# Nanobody design against a bacterial TrmB N-terminal domain-containing protein

The starting design was a nanobody modelled against a mostly helical face of a bacterial transcription regulator, a TrmB N-terminal domain-containing protein. All structures and binding effects here were computed, and none was measured.

Target: MVENIILKQLGLNDNQILIYEYLLANGAQKASVIAKNTPLQRGVVYKTLDELIELKIIEKNEEENAIALFIPLHPSVLKSLAESKIRTAQNTFNHLESEIGSLISMYNLTNNKPGIEFYEGIEGVKKILSDSLTARETIYSYADFEAIEKNISQVNAQYRKKRNSEFITKKGLALDTPFAREFLKNYPKIDRDNVRLIPKIEIPFSSVMQIYDKKISYISFNENSSTTSIIITDPNLYAMHRYLFESLWNTAKSLDQTDSKTTIEPSL

Starting nanobody: QVQLQESGGGLVQPGGSLRLSCAASGDTSNLVIVGWYRQSPGKQRELVATISTSGGRRHVYSVKGRFTISRENAKNAWYLQMNSLKPEDTGVYYCHALDTSLDESWGQGTQVTVSS

Computed backbone of the complex, before any changes:
Amino acid sequence: MVENIILKQLGLNDNQILIYEYLLANGAQKASVIAKNTPLQRGVVYKTLDELIELKIIEKNEEENAIALFIPLHPSVLKSLAESKIRTAQNTFNHLESEIGSLISMYNLTNNKPGIEFYEGIEGVKKILSDSLTARETIYSYADFEAIEKNISQVNAQYRKKRNSEFITKKGLALDTPFAREFLKNYPKIDRDNVRLIPKIEIPFSSVMQIYDKKISYISFNENSSTTSIIITDPNLYAMHRYLFESLWNTAKSLDQTDSKTTIEPSL
Amino acid sequence: QVQLQESGGGLVQPGGSLRLSCAASGDTSNLVIVGWYRQSPGKQRELVATISTSGGRRHVYSVKGRFTISRENAKNAWYLQMNSLKPEDTGVYYCHALDTSLDESWGQGTQVTVSS
Repeated sequence: MVENIILKQLGLNDNQILIYEYLLANGAQKASVIAKNTPLQRGVVYKTLDELIELKIIEKNEEENAIALFIPLHPSVLKSLAESKIRTAQNTFNHLESEIGSLISMYNLTNNKPGIEFYEGIEGVKKILSDSLTARETIYSYADFEAIEKNISQVNAQYRKKRNSEFITKKGLALDTPFAREFLKNYPKIDRDNVRLIPKIEIPFSSVMQIYDKKISYISFNENSSTTSIIITDPNLYAMHRYLFESLWNTAKSLDQTDSKTTIEPSL
Repeated sequence: QVQLQESGGGLVQPGGSLRLSCAASGDTSNLVIVGWYRQSPGKQRELVATISTSGGRRHVYSVKGRFTISRENAKNAWYLQMNSLKPEDTGVYYCHALDTSLDESWGQGTQVTVSS
């Protein structure tokens, strides 16, 4: 009675419960005996026994030249079944939590609104960066290299390695700082030529912004709280940011160009 | 956790065809890029082809036009159709997946041998 309710909660159907309880009460049995002593048709009995074996709560003993016996495993295996269900449910919940922003974005886009996804922490950073690896165009970015190395050095290294192996081009605007200049010296020349320096401002970015595929993304670093990450899917906002990027890009210089430019040229 | 299993490798004559299959098990909902890498004798593992959740396909230049990657989401599987095989295509082929946490998963590899 009470056992029947718990077996249903473990996911057993009525036929499975009937046969499993029969085996617990009677021990190892032939399928023909189970069919004779239950209201189930022979075909249903065999199907149900196969299902119980797949659940790993009974086993089949086949000896050569003997009729198969179906043996209930020790009922403690039901605890493992329950633990597996708990792990699955927790994983589903965790994945929903990580993806619900995406579902909200899809809903908003269908309802003629911008798609906005919000994430926190290092897992949010990884989500943003992995999304940019699906880019179908050049990634355009603003970056504070010092903030990146301080907060997400290992994650960024993994990301750069993967972006390069996928042959995804990136053009970057970086704050012109001593750290950025030293960091870029360690880049291959082709990679340095794809980064241009913009004037240092009084308030540092402490952030990364990326522009690709009708999206903008933003990672904000904060010393006193979790890192904040946002993706906005909006063709109009994308177009505005692409225009602003191109305007700055056209006036900015690469490291190699600024080193040449530090030499004052006479009027030509 | 994602586990990857390759199949379809083997011995083939130059100009022949093979189809590699990768079966994924575990939690495949977070995969953003799936694909194939290969390792020729004495060389580093290199990209062959990938397909992303955005549907973008990438092929290394040496296989473009000869190899085609495809993905079957309902079966959690992806495939590499290899046509017009050359001896330089010989190597161990690995299926590969990247998830939203930037974690990579690799199969054990399947040998492809193109003998003249």

Numbering is sequential along each chain, without an antibody scheme. CDR3 lay against target Glu123, Lys126, Lys127, Ser130, Tyr159 and Lys162. CDR2 met target Thr134 to Arg136, Glu166 and Ile168, while CDR1 and framework residues Tyr37 and Leu47 added further contacts. Each trial changed the parent, meaning the best nanobody so far.

## 1. G55Y/L102M

Gly55 in CDR2 grazed target Arg136, and Leu102 in CDR3 packed against target Lys126, Ser130 and Tyr159. As a result of G55Y/L102M, much predicted affinity was lost. The variant had no reliable placement, and either change could have been responsible.

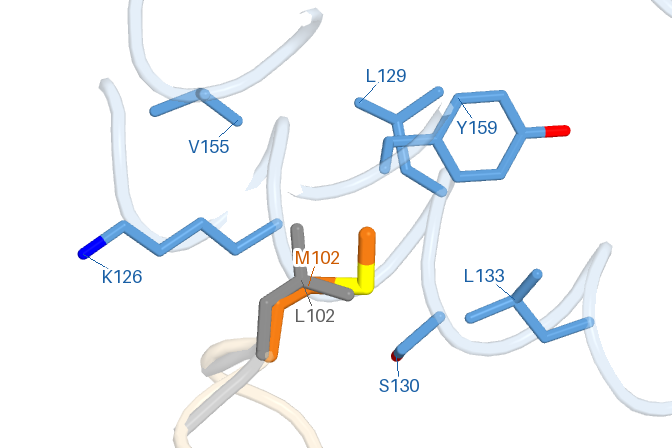
L102M overlaid on the parent's pose near target Lys126, Ser130 and Tyr159, with the old side chain gray, the new one orange and target residues blue. In every panel, a dashed line is a polar contact in that particular model; the text goes by what most predictions agree on, which may be fewer bonds.

## 2. L102H

Leu102, lying against target Lys126, Ser130 and Tyr159, was now changed alone. Predicted binding under L102H was severely impaired, and no convincing pose emerged. A flat, polar imidazole probably fitted this site less well than leucine's branched hydrocarbon.

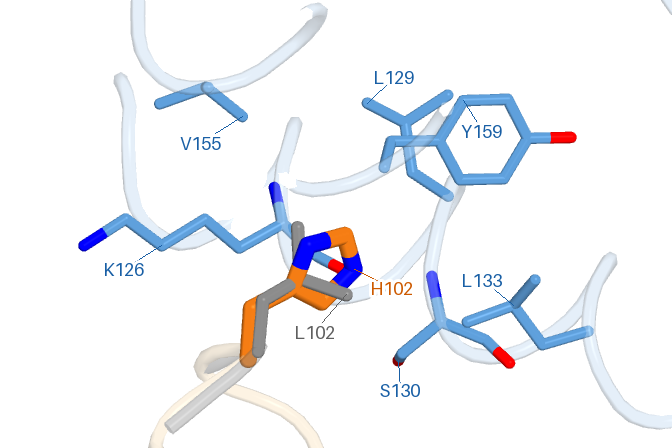
L102H overlaid on the parent's pose near target Lys126, Ser130 and Tyr159.

## 3. T100D

Thr100 in CDR3 packed on target Lys127, and their backbones shared a hydrogen bond. The modelled interaction benefited from T100D, and the variant became the parent. Asp100 kept the packing, formed a salt bridge with that lysine and hydrogen-bonded through its backbone to target Ser130. Complementary charge likely helped.

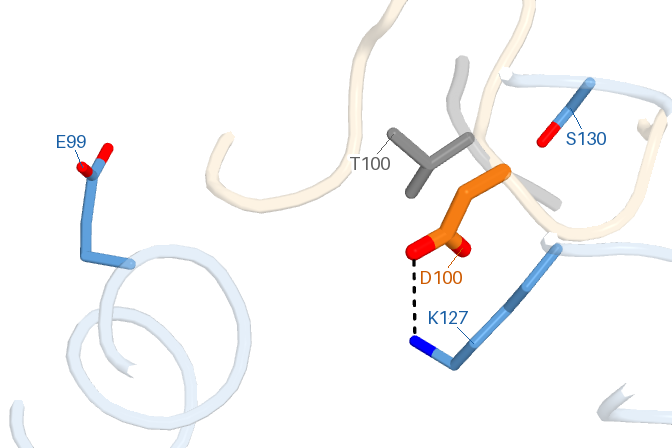
T100D with target Glu99, Lys127 and Ser130.

## 4. T50H

Thr50 in CDR2 hydrogen-bonded to target Glu166. T50H was likely a setback for binding. His50 kept the bond and packed on the glutamate, but binder Ile33 lost its packing there, and binder Arg58 lost its bonds to target Glu166 and Leu133. The larger ring may have crowded its neighbours.

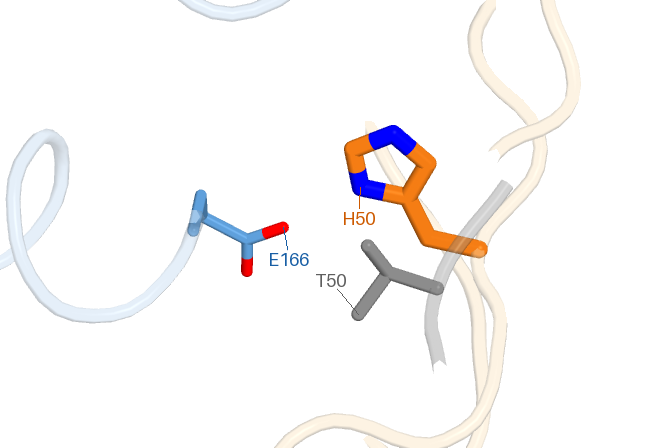
T50H with target Glu166.

## 5. D27M/S29Y

Neither Asp27 nor Ser29 in CDR1 touched the target consistently. With D27M/S29Y, predicted affinity fell. Met27 made no lasting contact, and Tyr29 only brushed target His95 and Glu123. Binder Arg58 lost its bonds to target Leu133 and Glu166, and binder Leu102 its packing on target Gln158. The new contacts did not explain these distant losses.

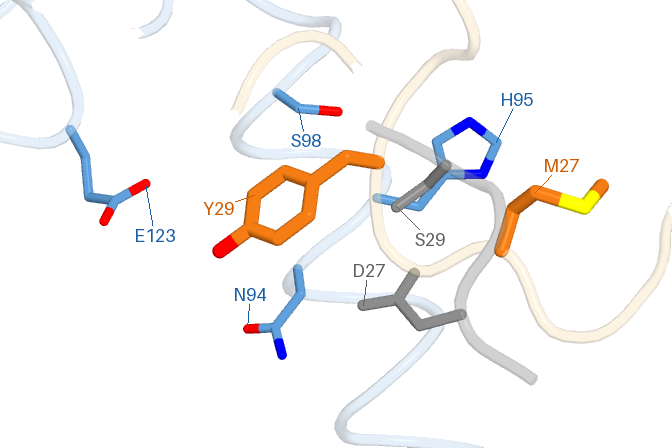
D27M/S29Y with target Asn94, His95, Ser98 and Glu123.

## 6. V32Y

Val32 in CDR1 lightly touched target Ser130 and Thr134. Binding under V32Y was predicted to be greatly impaired. No dependable pose was found, perhaps because tyrosine needed more room than this position offered.

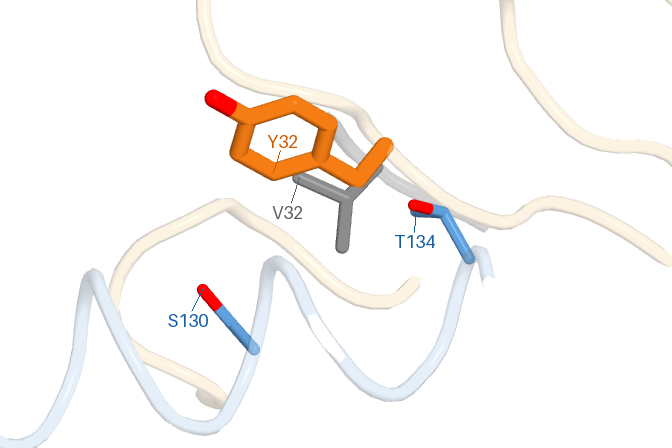
V32Y overlaid on the parent's pose near target Ser130 and Thr134.

## 7. S54T/G55V

Ser54 in CDR2 hydrogen-bonded to the backbone of target Thr134 and, through its own backbone, to target Arg136, which Gly55 grazed. The modelled interaction suffered badly with S54T/G55V, leaving the placement uncertain. Two beta-branched residues may have strained the loop, since glycine permits backbone angles that they resist.

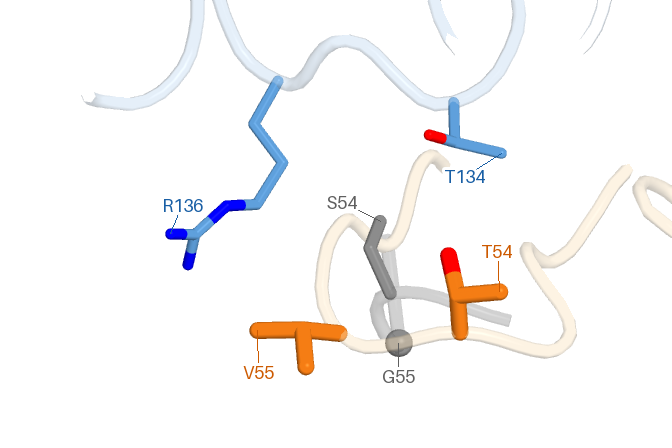
S54T/G55V with target Thr134 and Arg136.

## 8. R58Y/L102H

Arg58 in CDR2 bonded to the backbones of target Leu133 and Ala135, paired with target Glu166 and packed on target Ile168. Leu102 rested on target Ser130, Gln158 and Tyr159. R58Y/L102H was likely a major setback, with no trustworthy pose. L102H had already done as poorly alone, so the effect of losing the arginine remained unknown.

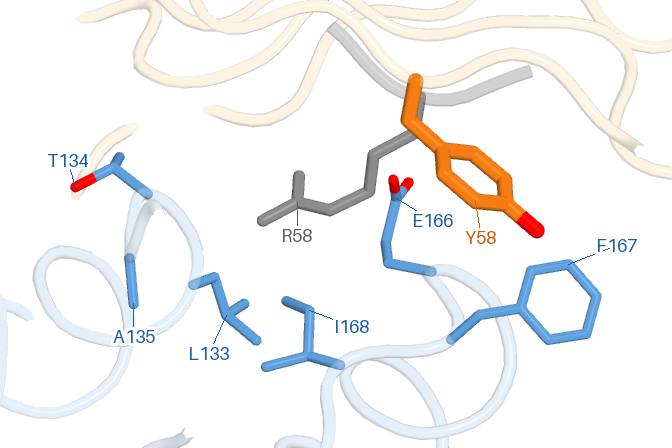
R58Y overlaid on the parent's pose near target Leu133, Ala135, Glu166 and Ile168.

## 9. S54N/S101Q

Ser54 bonded to target Thr134 and Arg136, and Ser101 in CDR3 to target Glu123. As a result of S54N/S101Q, predicted affinity was gained, and both changes were carried forward.

Asn54 kept serine's bonds and added another to target Arg136. Gln101 bonded to the backbone of target Glu123 and packed on it and target Lys126. Binder Tyr37 gained a bond to target Ser165, although binder Asp100 lost its salt bridge. The longer reach of either amide could have helped.

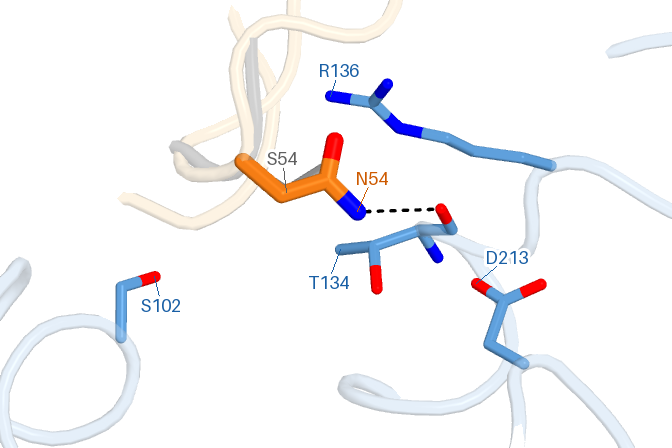
S54N with target Thr134, Arg136 and Asp213, the parent overlaid on the variant's pose.

## 10. D100I

Asp100 packed on target Lys127 and made backbone hydrogen bonds with it and target Ser130. Computed binding under D100I was impaired. Ile100 retained only the Ser130 bond, and binder Gln101 lost its bond to target Glu123. A negative side chain seemed to suit the lysine's surroundings better than a hydrophobic one, even without a steady salt bridge.

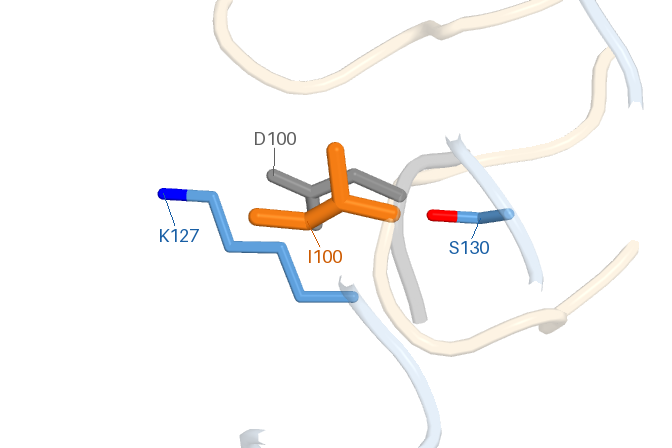
D100I with target Lys127 and Ser130.

## 11. L98F

Leu98 in CDR3 packed on target Lys162. The modelled interaction was essentially unaffected by L98F, and the parent stayed. Phe98 reached target Leu133 as well, but binder Leu47 lost its packing on target Phe167, possibly cancelling the gain.

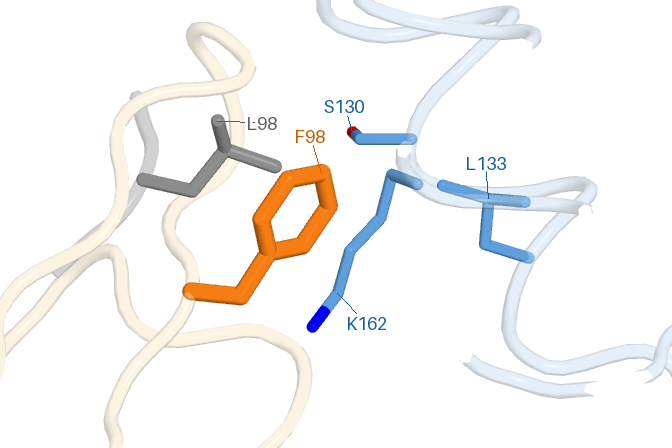
L98F with target Ser130, Leu133 and Lys162.

## 12. H96D/L98F

His96 in CDR3 hydrogen-bonded to target Lys162, on which Leu98 packed. H96D/L98F was likely an improvement in binding, and it became the parent.

Asp96 formed a salt bridge with target Lys162, despite lying near the like-charged target Glu166. Phe98 again packed on target Leu133 and Lys162, and binder Tyr37 gained packing on target Ser165. Since L98F alone was neutral, the new charge pair probably made the difference, at least alongside Phe98.

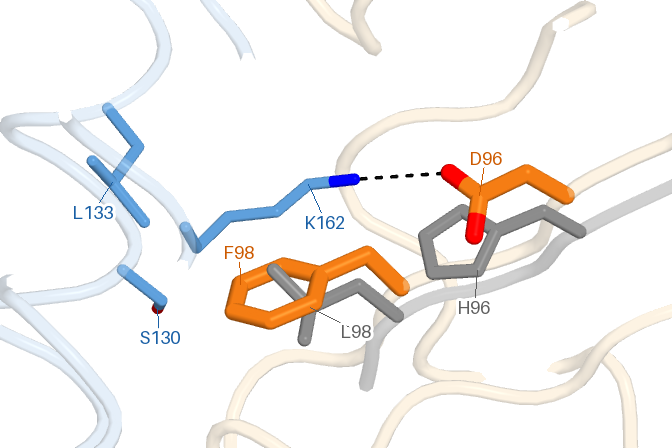
H96D/L98F with target Ser130, Leu133 and Lys162.

## 13. N30I/G55P

Asn30 in CDR1 and Gly55 made glancing contacts with target Glu99 and Arg136, respectively. With N30I/G55P, predicted affinity dropped steeply.

The pose shifted, leaving Pro55 on target Glu99, Ile30 without a stable contact and binder Arg57 near the like-charged target Lys215. Binder Asn54 lost its bonds to target Thr134 and Arg136, and binder Tyr37 its bond to target Lys162. Proline may have distorted CDR2, though its effect was not isolated.

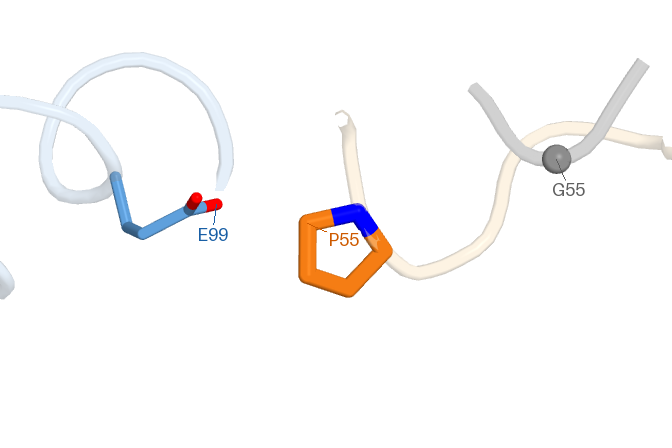
G55P with target Glu99, the parent overlaid on the variant's pose.

## 14. F98D/D99G

Phe98 packed on target Leu133 and Lys162, while Asp99 in CDR3 skimmed target Ser130. Predicted binding under F98D/D99G was heavily impaired, and the nanobody could not be placed reliably. Lost hydrophobic packing, a floppier loop or both could have been the cause.

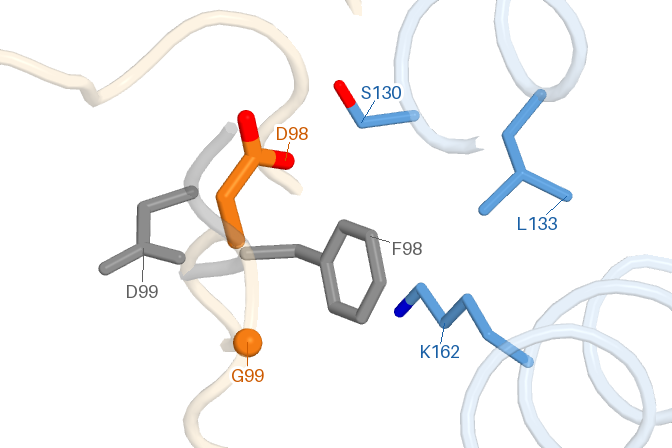
F98D/D99G overlaid on the parent's pose near target Ser130, Leu133 and Lys162.

## 15. L102I/E104R

Leu102 packed on target Lys126, Ser130, Val155 and Gln158, and Glu104 in CDR3 formed a salt bridge with target Lys162. The modelled interaction suffered greatly with L102I/E104R.

In a shifted pose, Ile102 touched target Leu129 instead of Val155 and lost leucine's backbone bond to target Gln158. Arg104 put positive charge beside target Lys162, and binder Tyr37 lost its contacts with target Lys162, Ser165 and Glu166. Repulsion was a plausible cause, but isoleucine may have contributed.

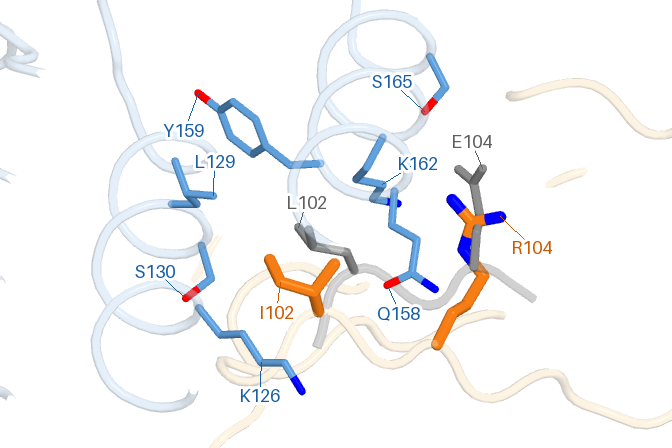
L102I/E104R with target Lys126, Leu129, Ser130, Gln158 and Lys162.

## The best design and what the target favors

The best design, from trial 12, carried S54N/H96D/L98F/T100D/S101Q. It had a confidently modelled interface and was predicted to bind far better than the start.

Final nanobody: QVQLQESGGGLVQPGGSLRLSCAASGDTSNLVIVGWYRQSPGKQRELVATISTNGGRRHVYSVKGRFTISRENAKNAWYLQMNSLKPEDTGVYYCDAFDDQLDESWGQGTQVTVSS

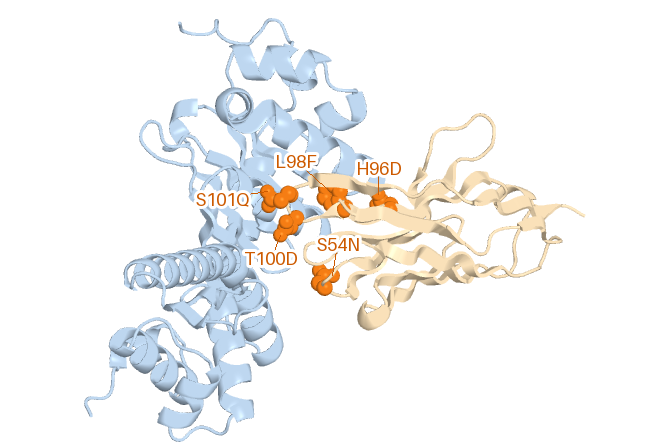
The whole final complex, with the target pale blue, the binder pale orange and the changed side chains as orange spheres.

The predictions favored acidic side chains beside the target's lysines: binder Asp96 and Glu104 at Lys162, and Asp100 at Lys127. Nearby they favored hydrophobic packing, with leucine or phenylalanine at binder position 98 and leucine at 102. Binder Tyr37, Thr50 and Arg58 supplied hydrogen bonds and positive charge around target Glu166. The amides of binder Asn54 and Gln101, tested only together, suited target Thr134, Arg136 and Glu123.

The predictions disfavored tyrosine at binder position 32, histidine at 50 or 102, and isoleucine at 100. Replacing binder Gly55, putting aspartate at 98 and reversing the charge at 104 also looked worth avoiding, although each was tried only alongside another change.